# Substitutions in a nanobody against a CATRA-associated protein

The target was the CATRA-Associated Small Protein domain-containing protein from Pseudonocardiaceae.

Target sequence: MLEREARNDALDVLDDLLGWELPSDRWPEVSARLTALAAAVRANDSAGVTAATVQLELISPLMGPGMGKEPTVPPTDAVREQQAEIVDSLRDKPDDDHPRTG

Starting nanobody, numbered sequentially along the chain: QVQLQESGGGLVQAGGSLRLSCAASGRTSRILIVAWFRQTPGKEREFVAAIKKLTGETLYADSVKGRLTISRGNAKNTVSLQMNVLKPDDTAVYYCAASRSYNPSEYDYWGQGTQVTVSS

Folding the sequences together gives this model.
């Protein structure tokens, strides 16, 4: 079971990620961090989820003035697929939240 | 919906210090960055400082670098702006703002502002 804060932080970053625009050579780095996040989610490793989420924030777009100095592109299809799979896994909680009623 | 509430403003002598606080309430889970802006009458809002939620990475306007410090507050969902060596030019309404994006063209939520007045 993942701790609620780790799960929610990851979902927040993942939801924003679809709108990121980064230099094209950064997307393989994002993909590697998503791979690590996916592995931590599969293992129910809350500390690993938090660490991978922090690593994603480290590579996130720059904030404030000076953003967009370089040519940037949106996520690749492969990254979009990774993101969707992780989001689906984070939102699946059949053991705790699905009592059988009517 | 997120509500932001600033506090800590007031009147201070030049060279003095103030500490502003921003408390966020409501549905705060989607907030990725928090920032401070300031505004004097007749001018556009000016960016002061920003902080990323998870890493605490900060960005400052050049005009305030070394004098103002943004940090995460002691209480959950709070952000502080420590203001040192204040100058009359720092007189402004200071606004807390929050974004659901790391690369915002506009911030999603704004506080009502707190007045800082620095007398010479």
């Amino acid at each position: 079971m993942l701790e609620r804060e780790a799960r929610n932080d990851a979902l927040d970053v993942l939801d924003d990620l679809l709108g990121w625009e980064l230099p094209s050579d950064r997307w393989p780095e994002v993909s590697a961090r998503l791979t690590a996040l996916a592995a931590a989610v599969r293992a129910n490793d809350s500390a690993g989820v938090t660490a991978a989420t922090v690593q994603l924030e480290l590579i996130s777009p720059l904030m404030g003035p000076g953003m967009g100095k370089e040519p940037t592109v949106p996520p690749t299809d492969a990254v979009r697929e990774q993101q969707a799979e992780i989001v689906d896994s984070l939102r699946d909680k059949p053991d705790d939240d699905h009592p059988r009623t009517g | 919906q997120v509500q932001l509430q600033e506090s800590g403003g007031g009147l201070v002598q030049a060279g003095g210090s103030l500490r502003l606080s921003c408390a966020a309430s409501g549905r705060t889970s989607r907030i990725l960055i928090v920032a401070w802006f300031r505004q004097t009458p007749g001018k556009e809002r000016e960016f002061v400082a920003a902080i990323k939620k998870l890493t605490g990475e900060t960005l400052y306007a050049d005009s305030v670098k070394g004098r103002l410090t943004i940090s995460r507050g002691n209480a959950k969902n709070t952000v502080s702006l420590q203001m040192n060596v204040l100058k009359p030019d720092d007189t402004a309404v200071y606004y807390c703002a929050a974004s659901r994006s790391y690369n915002p063209s506009e911030y999603d939520y704004w506080g009502q502002g707190t007045q800082v007045t620095v007398s010479s």

Every structure and outcome here was computed, not measured.

## Round 1: L to F at position 59, Y to W at position 102

Consider L to F at position 59 with Y to W at position 102, which greatly worsened predicted binding. The binder's L59 had packed against target M63. Its Y102 had nestled among target V13, W20, E57 and S60, hydrogen bonding to E57 and, through its backbone, to D16. The variant could not be placed reliably, so the starting design remained our baseline.

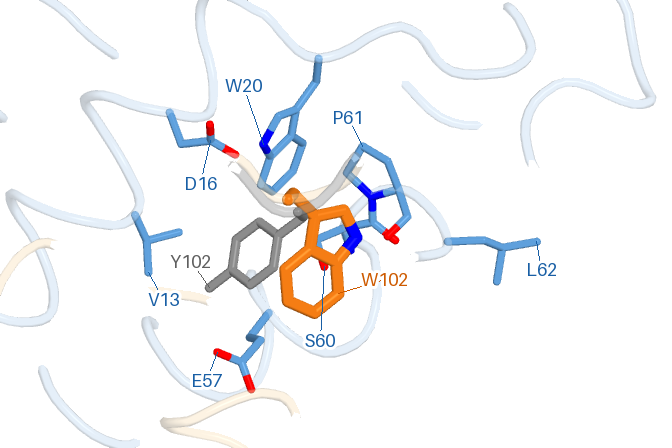
Y to W at position 102, overlaid on the earlier pose, with the old side chain gray, the new orange, and target residues including W20 and E57 blue. Here and below, any dashes link polar atoms that lie close in one sampled model; only those that persist from model to model count as bonds in the text.

## Round 2: S to P at position 29, S to M at position 101

In this binder, S to P at position 29 with S to M at position 101 sharply reduced predicted binding. The serines had only grazed target D12 and D16, respectively. No dependable pose emerged, which such light contacts did not explain.

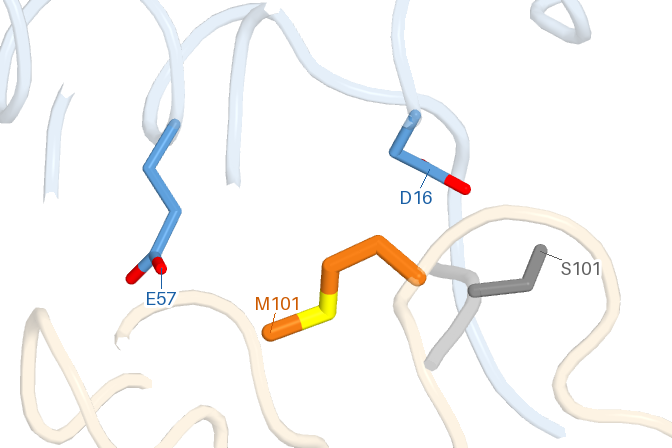
S to M at position 101, overlaid on the earlier pose near target D16 and E57.

## Round 3: I to V at position 51, L to P at position 59

Against the target, the variant with I to V at position 51 and L to P at position 59 was predicted to perform far worse than the baseline. Both CDR2 positions lost touch with target M63, and the proline met M67 instead. Binder K52 and L54 also lost packing, so proline may have distorted their supporting strand.

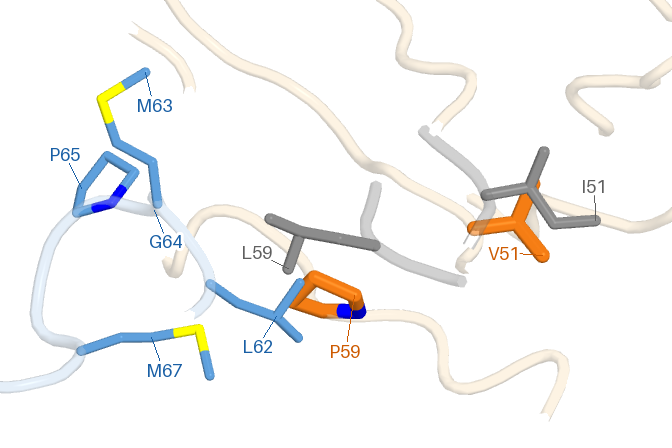
L to P at position 59 and I to V at position 51, with target M63 and M67.

## Round 4: I to M at position 51, S to R at position 101

I to M at position 51 with S to R at position 101 was neutral for predicted binding. Old and new residues alike only brushed target M63 and D16, and the arginine found no salt bridge. Binder Y102 gained packing on target D16, but the baseline stood.

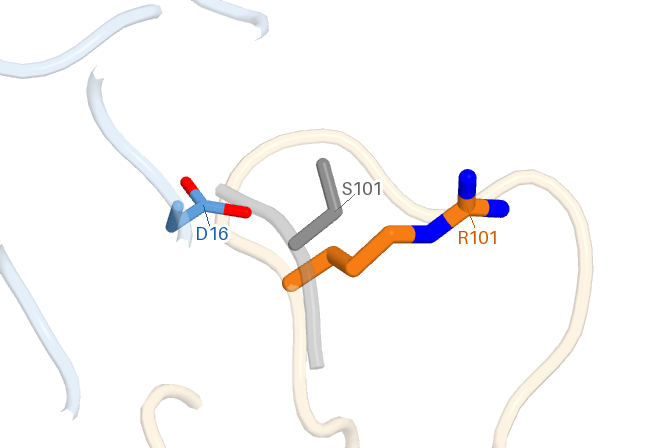
S to R at position 101, with target D16.

## Round 5: I to V at position 33, N to S at position 103

If you made I to V at position 33 and N to S at position 103, predicted binding went up. In CDR1, valine kept the packing on target M63. In CDR3, serine traded packing on target P61 for a hydrogen bond to the L62 backbone. A short polar group may have suited that loop, though neither substitution was tested alone. Both entered the baseline.

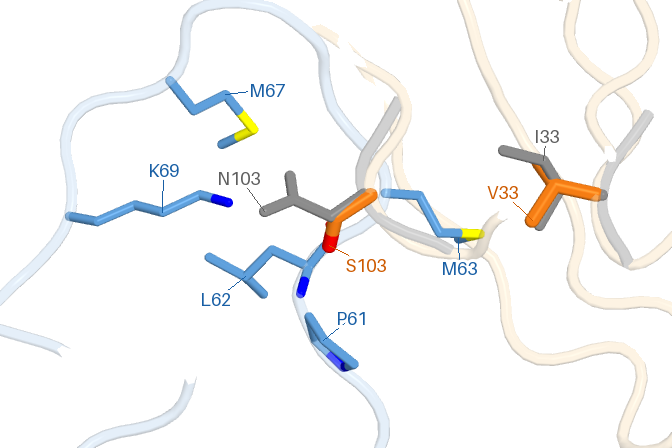
N to S at position 103 and I to V at position 33, with target P61, L62 and M63.

## Round 6: T to S at position 55

Consider T to S at position 55, which improved predicted binding. Without threonine's methyl group, this CDR2 residue lost target V54 but kept its packing on L58 and both hydrogen bonds to E57. Binder K52 and L59 gained target L62, and the binder's own E57 reached target L58, while some packing on target D12 and M63 disappeared. Perhaps the smaller residue let the loop settle differently. S55 was carried forward.

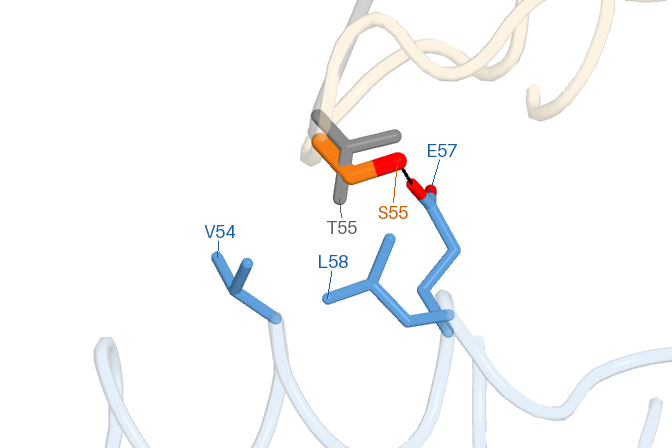
T to S at position 55, with target V54, E57 and L58.

## Round 7: R to V at position 30, L to A at position 54

In this binder, R to V at position 30 with L to A at position 54 greatly reduced predicted binding, leaving the pose uncertain. Binder R30 had merely skimmed target D12, whereas L54 had packed against target D9 and E57. Alanine was plausibly too short to fill that space.

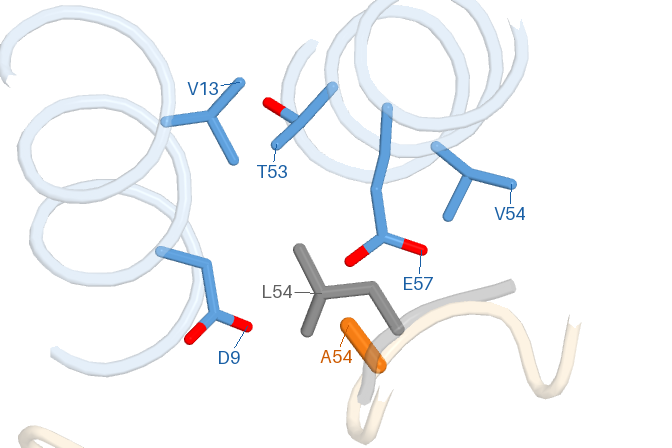
L to A at position 54, overlaid on the earlier pose near target D9 and E57.

## Round 8: S to H at position 101, Y to H at position 102

The variant with S to H at position 101 and Y to H at position 102 was predicted to perform worse than the baseline. Hydrogen bonds to target D16 and E57 survived, but binder H102 no longer packed on target V13, D16 or W20. Polar contacts apparently could not replace the reach of tyrosine's ring.

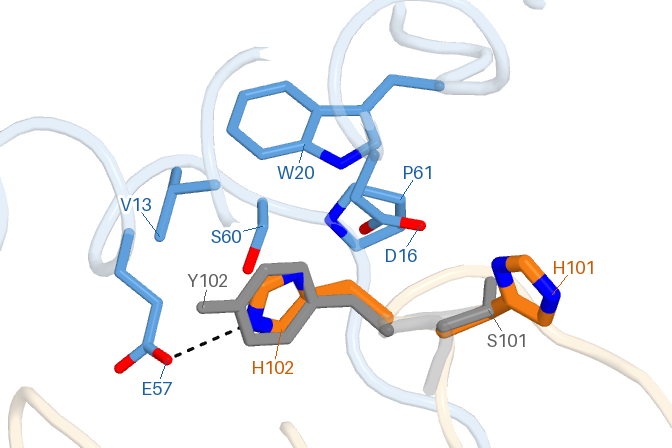
Y to H at position 102 and S to H at position 101, with target V13, D16 and W20.

## Round 9: L to N at position 54, Y to L at position 102

L to N at position 54 with Y to L at position 102 was strongly unfavorable for predicted binding, and no trustworthy pose remained. One substitution put a polar amide where leucine had met target D9. The other removed the aromatic ring and the hydroxyl that had bonded to target E57. Either could have hurt.

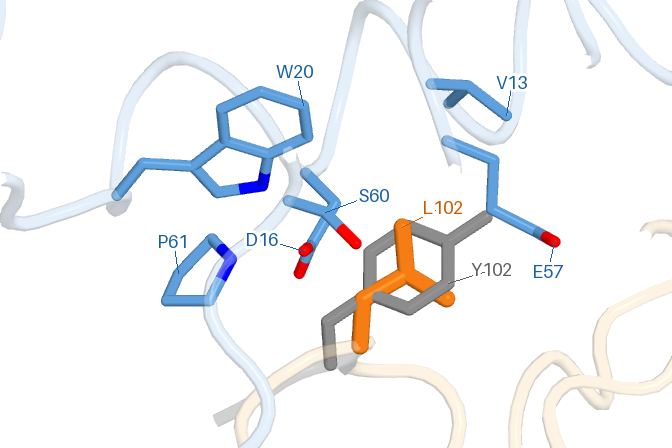
Y to L at position 102, overlaid on the earlier pose near target W20 and E57.

## Round 10: L to R at position 32, S to I at position 55

If you made L to R at position 32 and S to I at position 55, predicted binding fell steeply, with no settled pose. Binder L32 had rested on target D16, where arginine might have seemed a natural partner. Isoleucine, however, added bulk and could not supply serine's side-chain hydrogen bond to target E57, a possible cause.

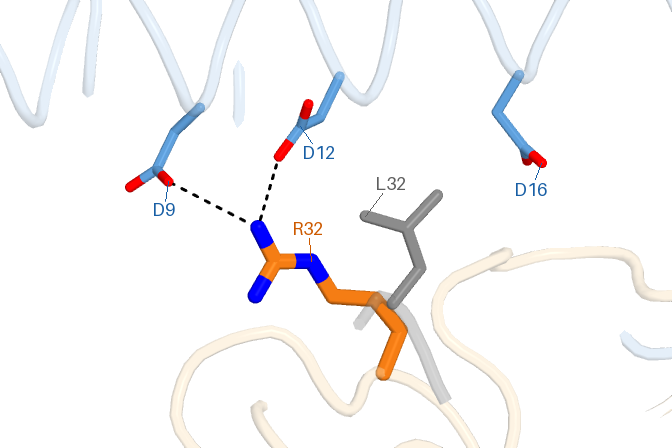
L to R at position 32, with target D9, D12 and D16.

## Round 11: L to I at position 54, R to K at position 100

Consider L to I at position 54 with R to K at position 100, which left predicted binding about the same. Isoleucine kept leucine's contacts and added target T53 and V54, while lysine, like arginine, hardly reached target D16. Binder K53 gained a salt bridge to target D9, but binder K52 and S101 each lost a contact. These shifts may have cancelled, and neither substitution was kept.

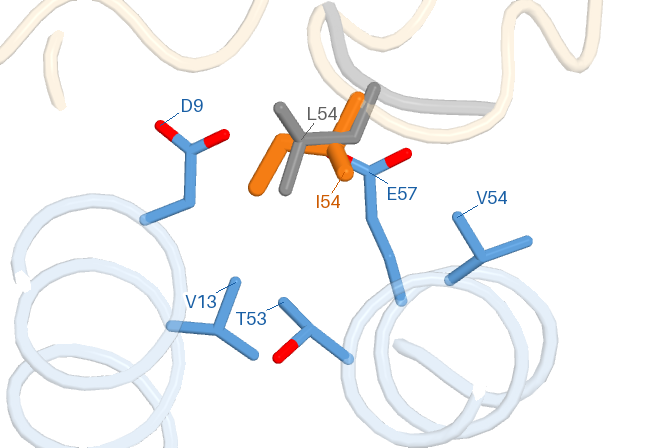
L to I at position 54, with target D9, T53, V54 and E57.

## Round 12: S to R at position 101, Y to W at position 102

In this binder, S to R at position 101 with Y to W at position 102 sharply reduced predicted binding. Arginine gave up serine's hydrogen bond to target D16. Tryptophan kept most of tyrosine's contacts but, like histidine, lost target W20. Since R101 had been tolerated in round 4, suspicion fell on tryptophan, although the baseline had changed since then.

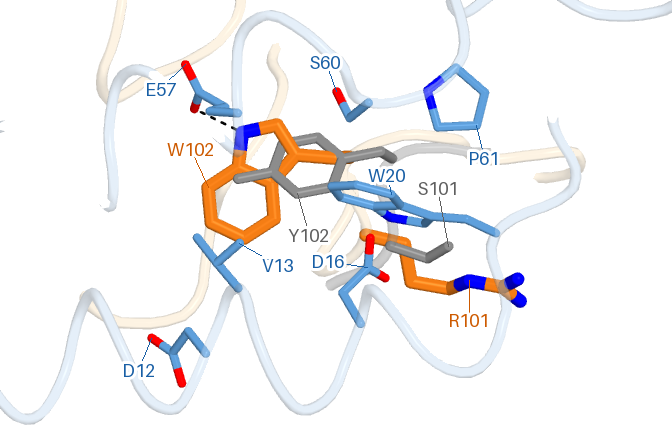
Y to W at position 102 and S to R at position 101, with target D16, W20 and E57.

## Round 13: V to T at position 34, S to A at position 99

Against the target, the variant with V to T at position 34 and S to A at position 99 was predicted to outperform the baseline. Neither position held a lasting target contact before or after, so contacts did not explain the gain. An effect on the shape of CDR1 or CDR3 was possible. Both substitutions joined the baseline.

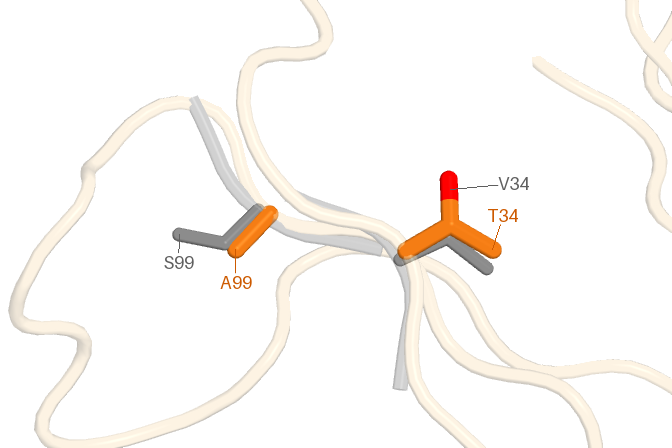
V to T at position 34 and S to A at position 99, with no target residue close enough to draw.

## Round 14: R to K at position 30, K to H at position 52

R to K at position 30 with K to H at position 52 was highly unfavorable for predicted binding and gave no reliable pose. In the baseline, R30 formed a salt bridge with target D12. Binder K52 hydrogen bonded to the target's E57 and S60 backbones and the S60 side chain. Histidine, shorter and mostly uncharged, probably could not reproduce that network.

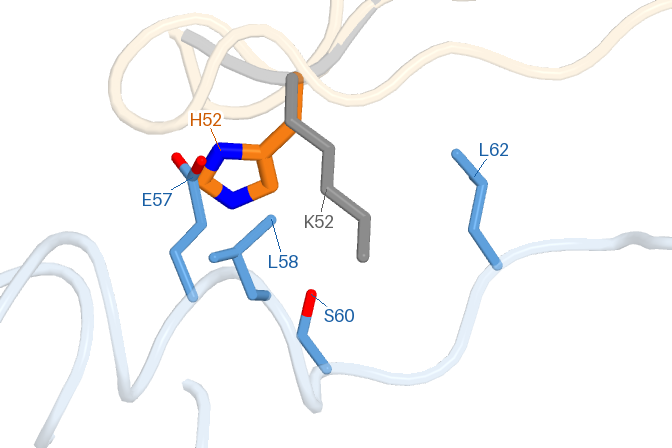
K to H at position 52, overlaid on the earlier pose near target E57 and S60.

## Round 15: K to R at position 52, L to F at position 54

If you made K to R at position 52 and L to F at position 54, predicted binding went down. Arginine held on to target S60, but lost the bond to the E57 backbone and swapped L62 for M63. Phenylalanine kept leucine's contacts and added target V13. Either larger residue may have fitted less well.

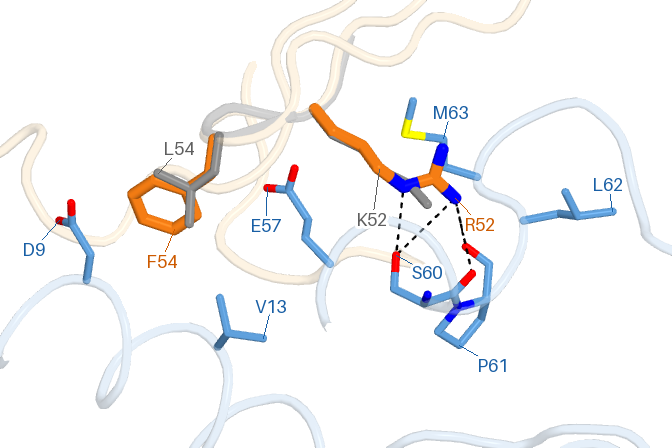
K to R at position 52 and L to F at position 54, with target V13, E57, S60 and M63.

## Round 16: K to H at position 52, S to Q at position 55

Consider K to H at position 52 with S to Q at position 55, which greatly worsened predicted binding. Both original residues had hydrogen bonded to target E57. The variant's placement was uncertain, but changing both side-chain lengths plausibly broke that grip.

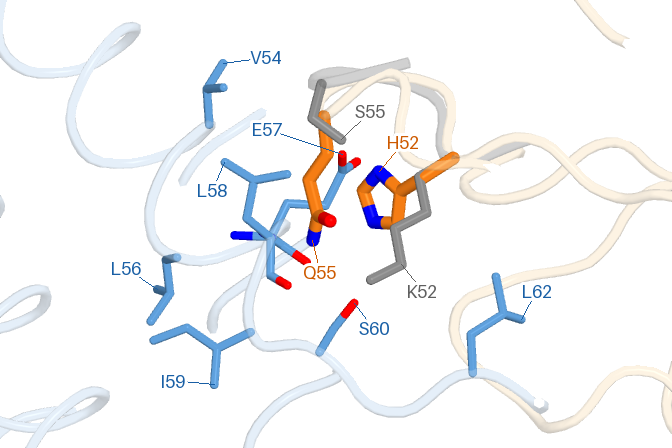
K to H at position 52 and S to Q at position 55, overlaid on the earlier pose near target E57 and S60.

## Round 17: L to R at position 54

In this binder, L to R at position 54 alone sharply reduced predicted binding. Yet arginine kept leucine's contacts and added salt bridges to target D9, D12 and E57, while binder V33 lost target L62. The contacts explained little here. Perhaps stripping water from the charged group cost more than the bridges repaid.

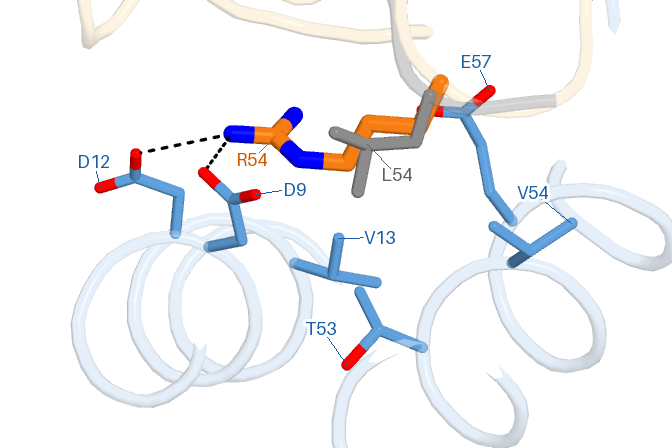
L to R at position 54, with target D9, D12 and E57.

## Round 18: L to E at position 54

The variant with L to E at position 54 was predicted to perform far worse than the baseline. It found no convincing pose, and glutamate probably faced repulsion from target D9 and E57, where leucine had packed. With both charges faring badly, this site appeared to prefer a nonpolar residue.

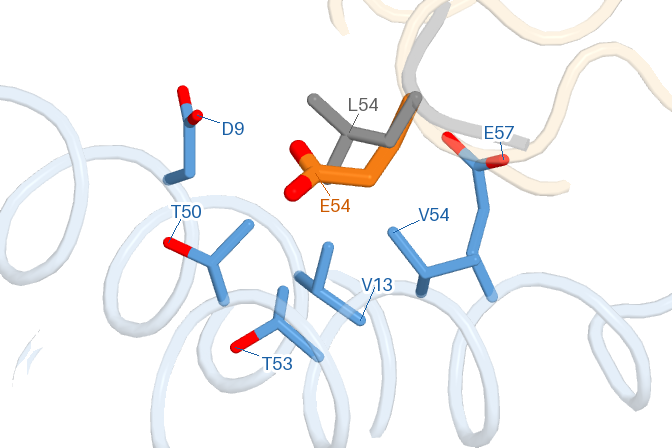
L to E at position 54, overlaid on the earlier pose near target D9 and E57.

## Round 19: S to A at position 29, L to N at position 59

S to A at position 29 with L to N at position 59 was neutral for predicted binding. Alanine, like serine, only grazed target D12. Asparagine kept target L62 but lost M63 and G64, which binder V33 and F47 picked up. Binder R30 gained a salt bridge to target D15, while V33 and K52 let go of target L62. The interface seemed to compensate, and the baseline stayed.

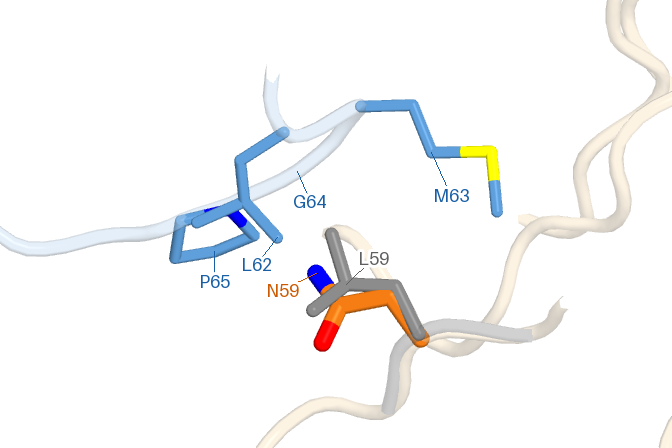
L to N at position 59, with target L62, M63 and G64.

## The final design and what this target wanted

The best design came from round 13 and was predicted to bind far better than the start, with a confidently modelled interface. It carried I to V at position 33, V to T at position 34, T to S at position 55, S to A at position 99 and N to S at position 103.

Final sequence: QVQLQESGGGLVQAGGSLRLSCAASGRTSRILVTAWFRQTPGKEREFVAAIKKLSGETLYADSVKGRLTISRGNAKNTVSLQMNVLKPDDTAVYYCAAARSYSPSEYDYWGQGTQVTVSS

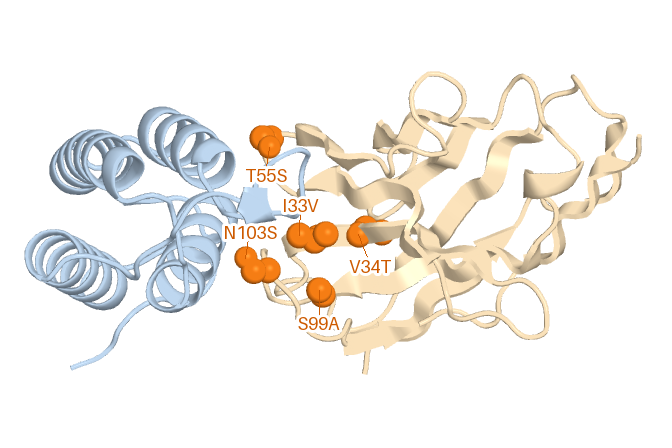
The final complex, with the target pale blue, the binder pale orange and side chains differing from the start as orange spheres.

So what did the predictions favor? In CDR2, they favored lysine at 52 to bond with target E57 and S60, a medium aliphatic residue at 54, and a small hydroxyl residue at 55, where serine beat threonine. In CDR3, they favored tyrosine at 102, spanning target V13, W20 and E57. Every variant replacing binder K52 or Y102 fared worse, though each carried a second substitution.

Around that core, binder R30 and K53 paired with target D12 and D9, and binder L32 lay against target D16. Binder V33, L59 and S103 lined the target loop from P61 to G64, with position 59 also accepting asparagine. The binder's V33 and S103 were favored as a pair, as were T34 and A99 away from the contact surface.

The predictions argued against either charge at binder position 54 and, less directly, against bulk at 55 and proline at 59. Although this target surface was acidic, fit appeared to matter more than added positive charge.